A binder at this site on the damage-inducible protein DinB, from Pseudomonadota, faced a mixed chemical problem. The surface combined charged side chains, a cluster of histidines, hydrophobic patches and loops with exposed backbone. Covering a polar group costs it its water, so an 80-residue minibinder had to offer hydrogen-bond partners as well as a matching shape.

The target sequence was: MQALLPTLFQAKAWANQQLFALLEQQLQALAADTQTAAVRMLNHVWLVEQIFQANLQQQPHGFEALNTPDTPTLAALQARQQASDAWYQQYLRSMDASQLGEAVDFRFVDGKPGRMQRCEMLLHLITHGSYHRGMVGRMLAEAGIRPPKDSLTIFLHQTA

The starting binder sequence was: SRAAARRALRRFLDRGYSPDDAAERLYERFGRNPNSGLSRLERAAAASFAQVMKELRGQDLTADSVLREFDFIFDLQQDY

Predicted structure:
């Protein structure tokens, strides 16, 4: 548990860096509606991370939806995601196994109550992010652009 | 319901409304009305869809691509 969550968030940060670097070079090669869909999908991932950042700290957040009205620029979104990845890596350095096992009460954006252990909330962000990065990868592949590396096995077998 | 909103969007497009005009009409009919059969998050999705279609104004979009954008935007409002 302890070693796995920090490793997974390091891998997520790495996967995000790979994807945003590729999109910086290749986003405009996609059809315009596909460009918007890809950016908004990744913006949704970032926003969910902000909601859970507040919920993990039992603080209010003010988000009333699961995406923003306007589509951000790629550069703005990349910066936001880098900041979120850094925050989560630091959060995990501050946590021990007992704290990660504690349940947190929160509300979903539609007002329904939620209750999850901190470790479950963090695992959700890993699986949720991987799902949506995979969908963006499929959009790239359909346009003839090879998606970036994203697998945990590749991350774990990197040479120094 | 979301299905009813999607059918209305298709009808607006079939009548020849531009994607941004169709999206705005959809928002007025379904997004601003709490009794429209859309949830609060789905009404927020309708607002986002209208905004996205404004951002894509001038692009050569087909009816099918507009419906795909509708589906993407609405799906994400159900994905916590």
């Amino acid at each position: 548990m302890q070693a796995l969550l920090p490793t997974l968030f390091q891998a997520k940060a790495w996967a995000n860096q790979q994807l945003f670097a590729l999109l910086e070079q290749q986003l405009q090669a996609l059809a315009a509606d596909t460009q918007t869909a890809a950016v908004r999908m990744l913006n949704h991932v970032w926003l969910v991370e902000q909601i859970f950042q507040a919920n993990l700290q039992q603080q209010p957040h003010g988000f009333e939806a699961l995406n923003t009205p306007d589509t951000p620029t790629l550069a703005a979104l990349q910066a936001r995601q880098q900041a979120s990845d850094a925050w989560y890596q630091q959060y995990l350095r501050s946590m021990d196994a007992s704290q990660l096992g504690e349940a947190v009460d929160f509300r979903f954006v539609d007002g329904k109550p939620g209750r999850m252990q901190r470790c479950e909330m963090l695992l959700h962000l890993i699986t949720h992010g991987s799902y949506h990065r995979g969908m963006v990868g499929r959009m790239l592949a359909e346009a003839g652009i090879r998606p970036p590396k994203d697998s945990l096995t590749i991350f774990l077998h990197q040479t120094a | 319901s979301r299905a009813a909103a999607r059918r209305a969007l298709r009808r607006f497009l079939d009548r020849g409304y531009s994607p941004d005009d169709a999206a705005e009409r959809l928002y007025e009919r379904f997004g601003r009305n709490p009794n429209s059969g859309l949830s609060r998050l789905e009404r927020a999705a309708a607002a986002s869809f209208a905004q996205v279609m404004k951002e894509l104004r001038g692009q050569d979009l087909t009816a099918d691509s507009v419906l795909r954008e509708f589906d993407f935007i609405f799906d994400l409002q159900q994905d916590y």

All structures and binding effects described here were computed, and none is an experimental finding. Each step applied one or two replacements to the reference, meaning the best design up to that point.

In step 1, the predicted effect of Gln59Ile with Glu69Met was much weaker binding. The binder's loop residue Gln59 had rested against target Ala32, while Glu69, on its fourth helix, lay against the similarly charged target Asp33. The variant could not be placed reliably on the target, so contacts could not explain the loss. The starting design remained the reference.

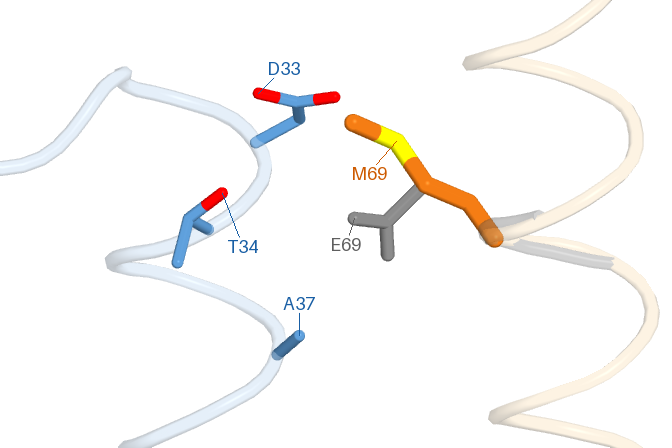
Glu69Met is shown with the variant laid onto the earlier pose, the old side chain gray, the new one orange, and target Asp33, Thr34 and Ala37 blue. Only one of the repeated predictions is pictured each time, with dashes for its possible hydrogen bonds; some don't hold up in repeat predictions, and the text doesn't count them.

Relative to the reference, Gln77Glu in step 2 made a better predicted binder. On the fourth helix, Gln77 had touched target Leu66 and hydrogen-bonded to its backbone. Glutamate, similar in shape but negatively charged, instead formed a salt bridge with target Arg40 and lay against target Asn67. Binder Ser48 also gained a hydrogen bond to that arginine. Charge pairing plausibly contributed, and Glu77 was carried forward.

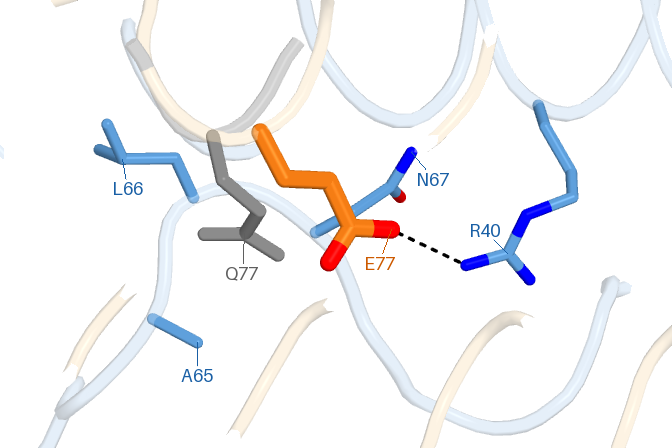
Gln77Glu is shown with target Arg40, Ala65, Leu66 and Asn67.

When Tyr17Phe was applied in step 3, binding was expected to stay about the same. The replacement removed a hydroxyl from a binder loop, where neither ring made lasting contact with the target. Tyr17 was retained.

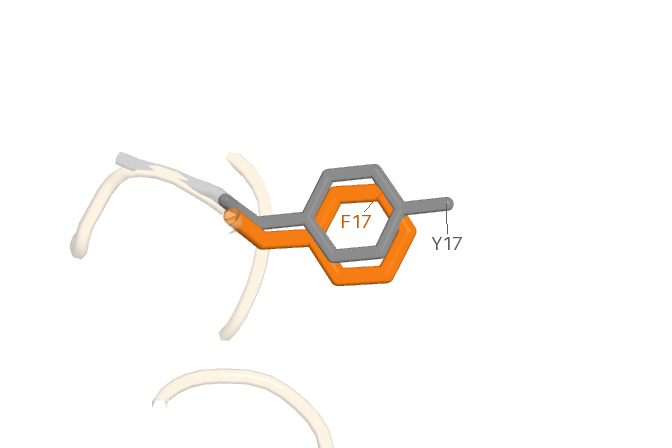
Tyr17Phe is shown with no target residue near enough to draw.

Per the model, Glu77Gln with Asp79Asn in step 4 probably lowered affinity. The first replacement undid step 2, giving up the salt bridge to target Arg40. In the binder's tail, Asp79 had hydrogen-bonded to target His44, His128 and His132, whereas asparagine bonded only through its backbone, to His44 and His128. A carboxylate may suit these histidines better than an amide, but the reversal at position 77 could have explained the loss alone. Neither replacement was kept.

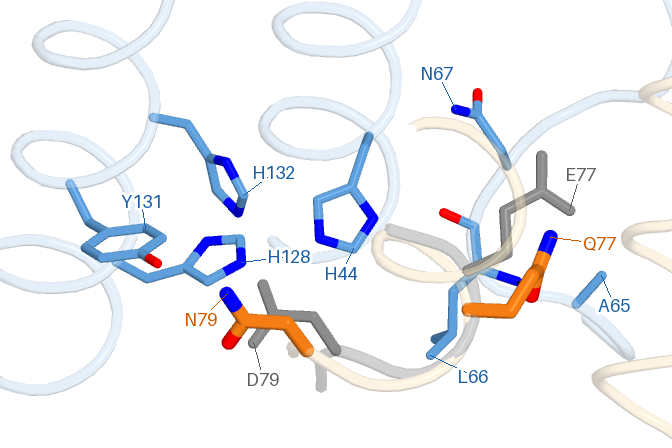
Glu77Gln and Asp79Asn are shown with target His44, Leu66, Asn67, His128 and His132.

In step 5, the computed effect of Arg40Asn with Leu41Asn was far weaker binding. From the third helix, the binder's own Arg40 had hydrogen-bonded to the backbone of target Glu64 and Val109, and binder Leu41 had covered target Val109 and Asp110. Asn40 made no stable contact, Asn41 only grazed the surface, and binder Glu77 lost its salt bridge. The asparagines apparently lacked the reach and hydrophobic surface to hold these target loops, and the reference stood.

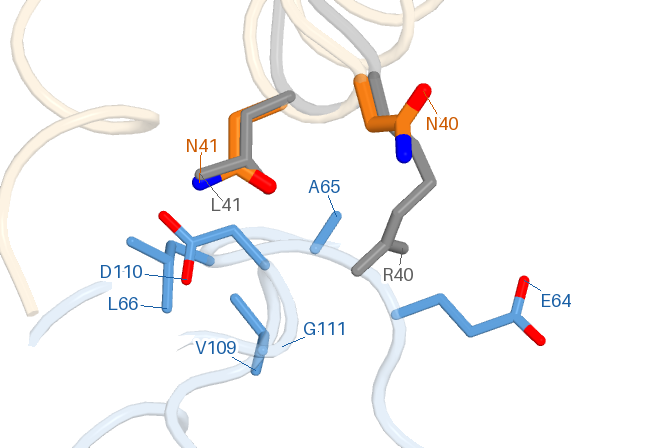
Arg40Asn and Leu41Asn are shown with target Glu64, Leu66, Val109 and Asp110.

Compared with the reference, Arg40Ser with Val52Asn in step 6 gave a much poorer predicted binder. Serine lost the arginine's bonds to target backbone and merely brushed target Asp110. Further along the third helix, Val52 had fitted against target Thr36 and Arg40, which the polar asparagine scarcely met. Two large losses now shared the removal of binder Arg40, suggesting that it mattered, although neither isolated it. This pair was dropped too.

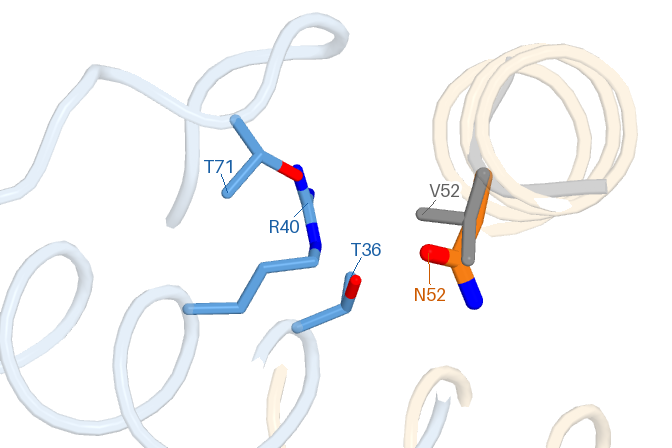
Val52Asn is shown with target Thr36, Arg40 and Thr71.

When Phe72Met and Tyr80Gln were applied in step 7, binding was predicted to strengthen. Met72, on the fourth helix, covered target Ala37, Met41 and Met139, just as phenylalanine had. At the binder's terminus, Gln80 exchanged tyrosine's hydrogen bond to target Asp110 for one to the backbone of target Val109, and nestled among target Leu66, Phe108 and Val109. Either flexible side chain might have improved the fit, and both entered the reference.

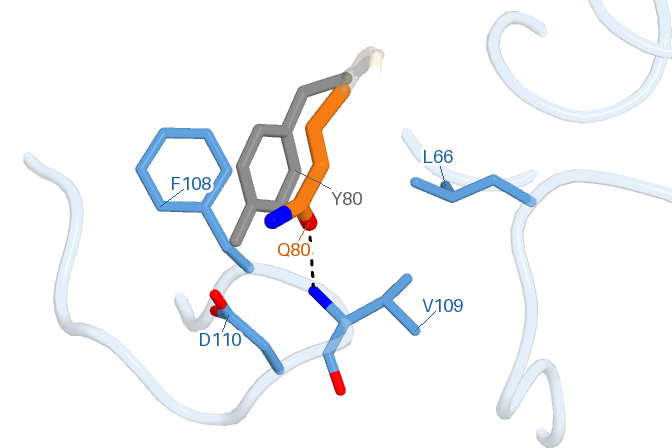
Tyr80Gln is shown with target Leu66, Phe108, Val109 and Asp110.

According to the model, Gln80Gly in step 8 probably reduced affinity. Glycine preserved the hydrogen bond from the binder's backbone to target His124, but lost glutamine's packing and its bond to target Val109. This implied that the terminal side chain did useful work, and Gln80 stayed.

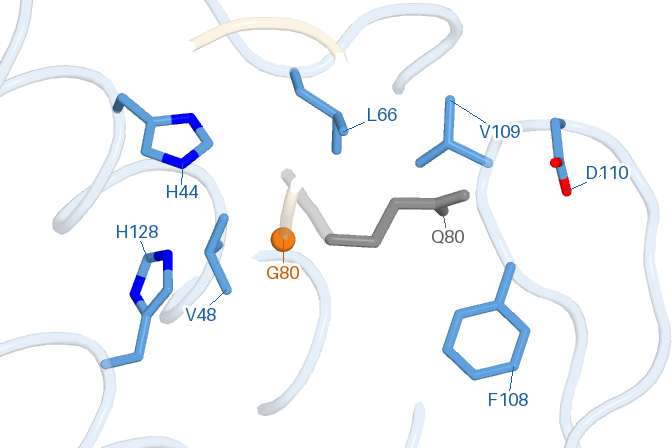
Gln80Gly is shown with target residues including Leu66, Phe108, Val109 and Asp110.

In step 9, the modelled effect of Gln78Ile was weaker binding. At this position on the fourth helix, both side chains only skimmed target Leu66, so the contacts did not explain the result. Gln78 was retained.

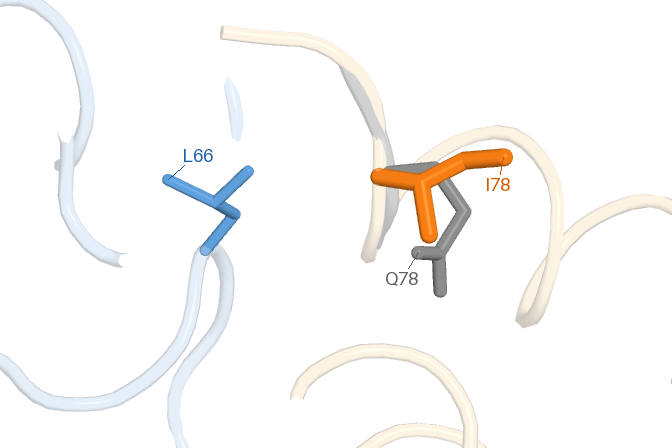
Gln78Ile is shown with target Leu66.

Against the reference, Gln78Met with Gln80Lys in step 10 made a poorer predicted binder. Met78 lost even the glancing contact with target Leu66. Lys80 still touched target Phe108 and gained a salt bridge to target Asp110, but gave up glutamine's contacts with target Leu66 and Val109. A new charge pair may not repay lost packing and a hydrogen bond, though the two replacements could not be judged separately. Neither was adopted.

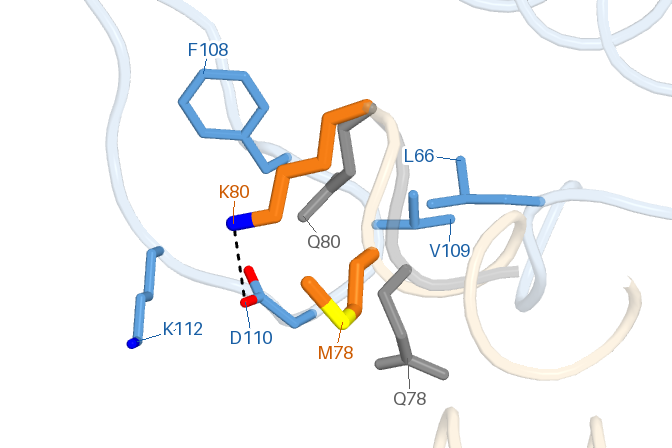
Gln78Met and Gln80Lys are shown with target Leu66, Phe108, Val109, Asp110 and Lys112.

When Gln80Leu was applied in step 11, binding was expected to weaken. Leucine still lay against target Leu66 and Phe108, but its hydrocarbon side chain could not hydrogen-bond to target Val109. The neighbouring binder Asp79 also lost part of its contact with target His44. Together with the glycine and lysine variants, this suggested that position 80 benefited from combining packing with a bond to target backbone. The reference was unchanged.

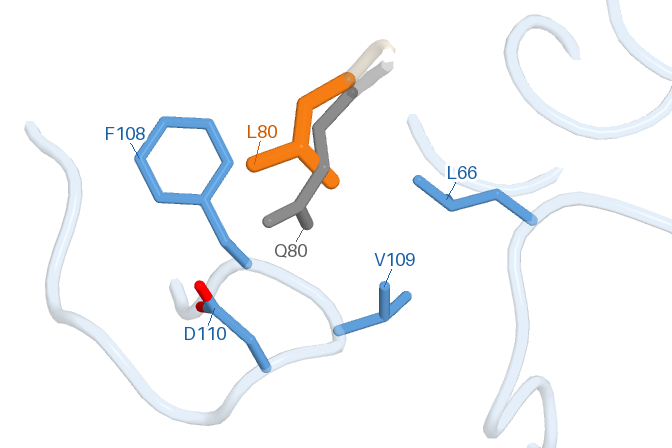
Gln80Leu is shown with target Leu66, Phe108, Val109 and Asp110.

Per the model, Leu61Lys with Asp79Lys in step 12 probably lowered affinity. In a binder loop, Lys61 turned leucine's simple contact with target Asp33 into a salt bridge. Lys79 lay along target Tyr131 and His132 but lost aspartate's side-chain hydrogen bonds to the histidines. As in step 4, disruption of that network was a plausible but unproven cause. Both replacements were discarded.

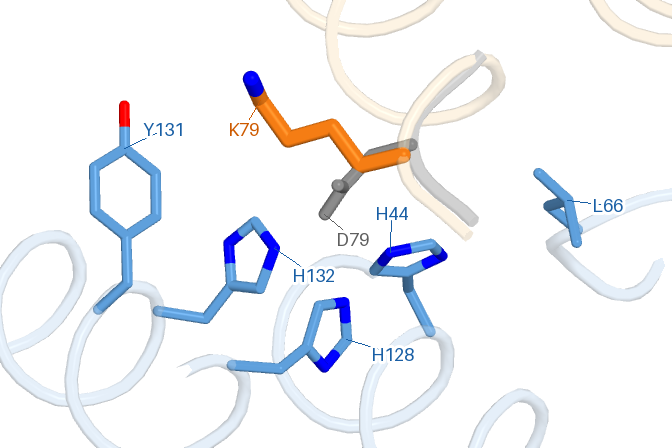
Asp79Lys is shown with target His44, Leu66, His128, Tyr131 and His132.

In step 13, the predicted effect of Glu77Arg was much weaker binding. In this reference, Glu77 only brushed target Leu66 and Asn67, without its earlier salt bridge, and arginine likewise grazed Leu66. Direct contacts therefore explained little. Repulsion from nearby target Arg40 was a reasonable inference, since negative glutamate had now outperformed both neutral glutamine and positive arginine. Glu77 stayed.

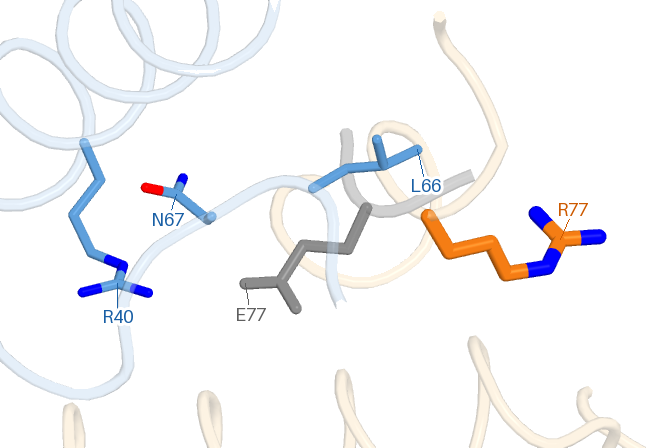
Glu77Arg is shown with target Arg40, Leu66 and Asn67.

Relative to the reference, Gln51Phe in step 14 produced a poorer binder in the model. On the third helix, Gln51 had hydrogen-bonded to target Asp70, whereas phenylalanine leaned on target Pro69. The ring's contact apparently did not compensate for leaving the acidic group without that polar partner, and Gln51 was kept.

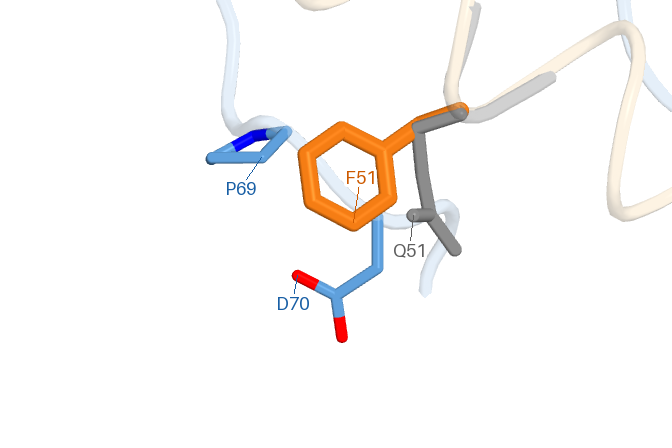
Gln51Phe is shown with target Pro69 and Asp70.

When Glu69Met was applied alone in step 15, binding was predicted to strengthen. Methionine removed a negative charge beside target Asp33 and extended the packing to target Thr36 and Ala37, both plausible benefits. The large loss in step 1 may therefore have come from Gln59Ile or from the combination, although the rest of the binder had since changed. Met69 joined the reference.

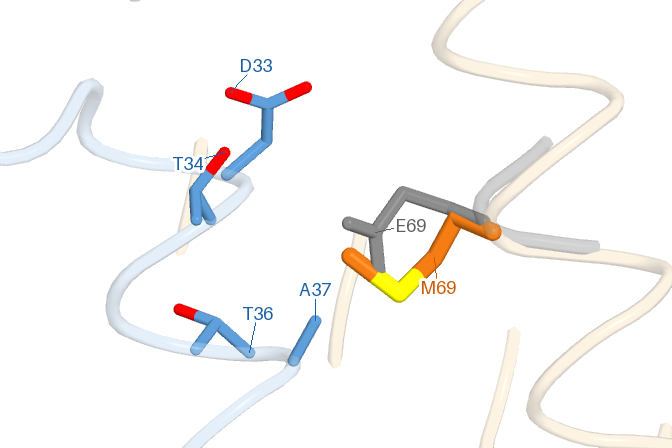
Glu69Met is shown with target Asp33, Thr34, Thr36 and Ala37.

According to the model, Glu55Asp with Gln59Lys in step 16 probably boosted affinity. On the third helix, Glu55 had hydrogen-bonded to target Thr71 but sat near the like charge of target Asp70. The shorter aspartate made no lasting contact, while Lys59 touched target Ala32 as glutamine had. Elsewhere, binder Ser65 gained a hydrogen bond to target Asp33, and binder Gln51 lost its bond to target Asp70. Relief of repulsion may have helped, but neither replacement was tested alone. Both were kept.

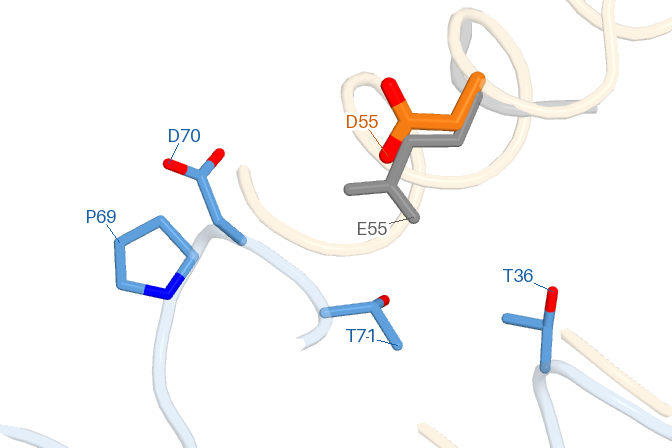
Glu55Asp is shown with target Thr36, Pro69, Asp70 and Thr71.

This variant was the best overall, carrying Glu55Asp, Gln59Lys, Glu69Met, Phe72Met, Gln77Glu and Tyr80Gln. It was predicted to bind far better than the start, with a confidently modelled interface.

Its sequence was: SRAAARRALRRFLDRGYSPDDAAERLYERFGRNPNSGLSRLERAAAASFAQVMKDLRGKDLTADSVLRMFDMIFDLEQDQ

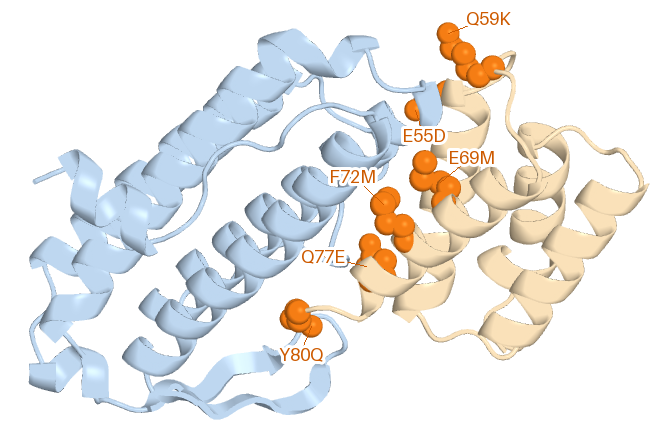
The whole final complex is shown with the target pale blue, the binder pale orange, and side chains that differ from the start as orange spheres.

The predictions favored an interface built on the binder's third and fourth helices and its tail. The clearest preferences were for uncharged methionine at 69 beside target Asp33, an acid at 77 near target Arg40, and glutamine at 80 to combine packing with a bond to target backbone. Paired replacements gave less direct support to a long arginine at binder position 40, hydrophobic side chains at 41, 52 and 72, and aspartate at 79 facing the target's histidines. The predictions argued against placing like charges together, shortening the side chains that reached the target's loops, or exchanging the binder's glutamines at 51, 78 and 80 for hydrophobic residues.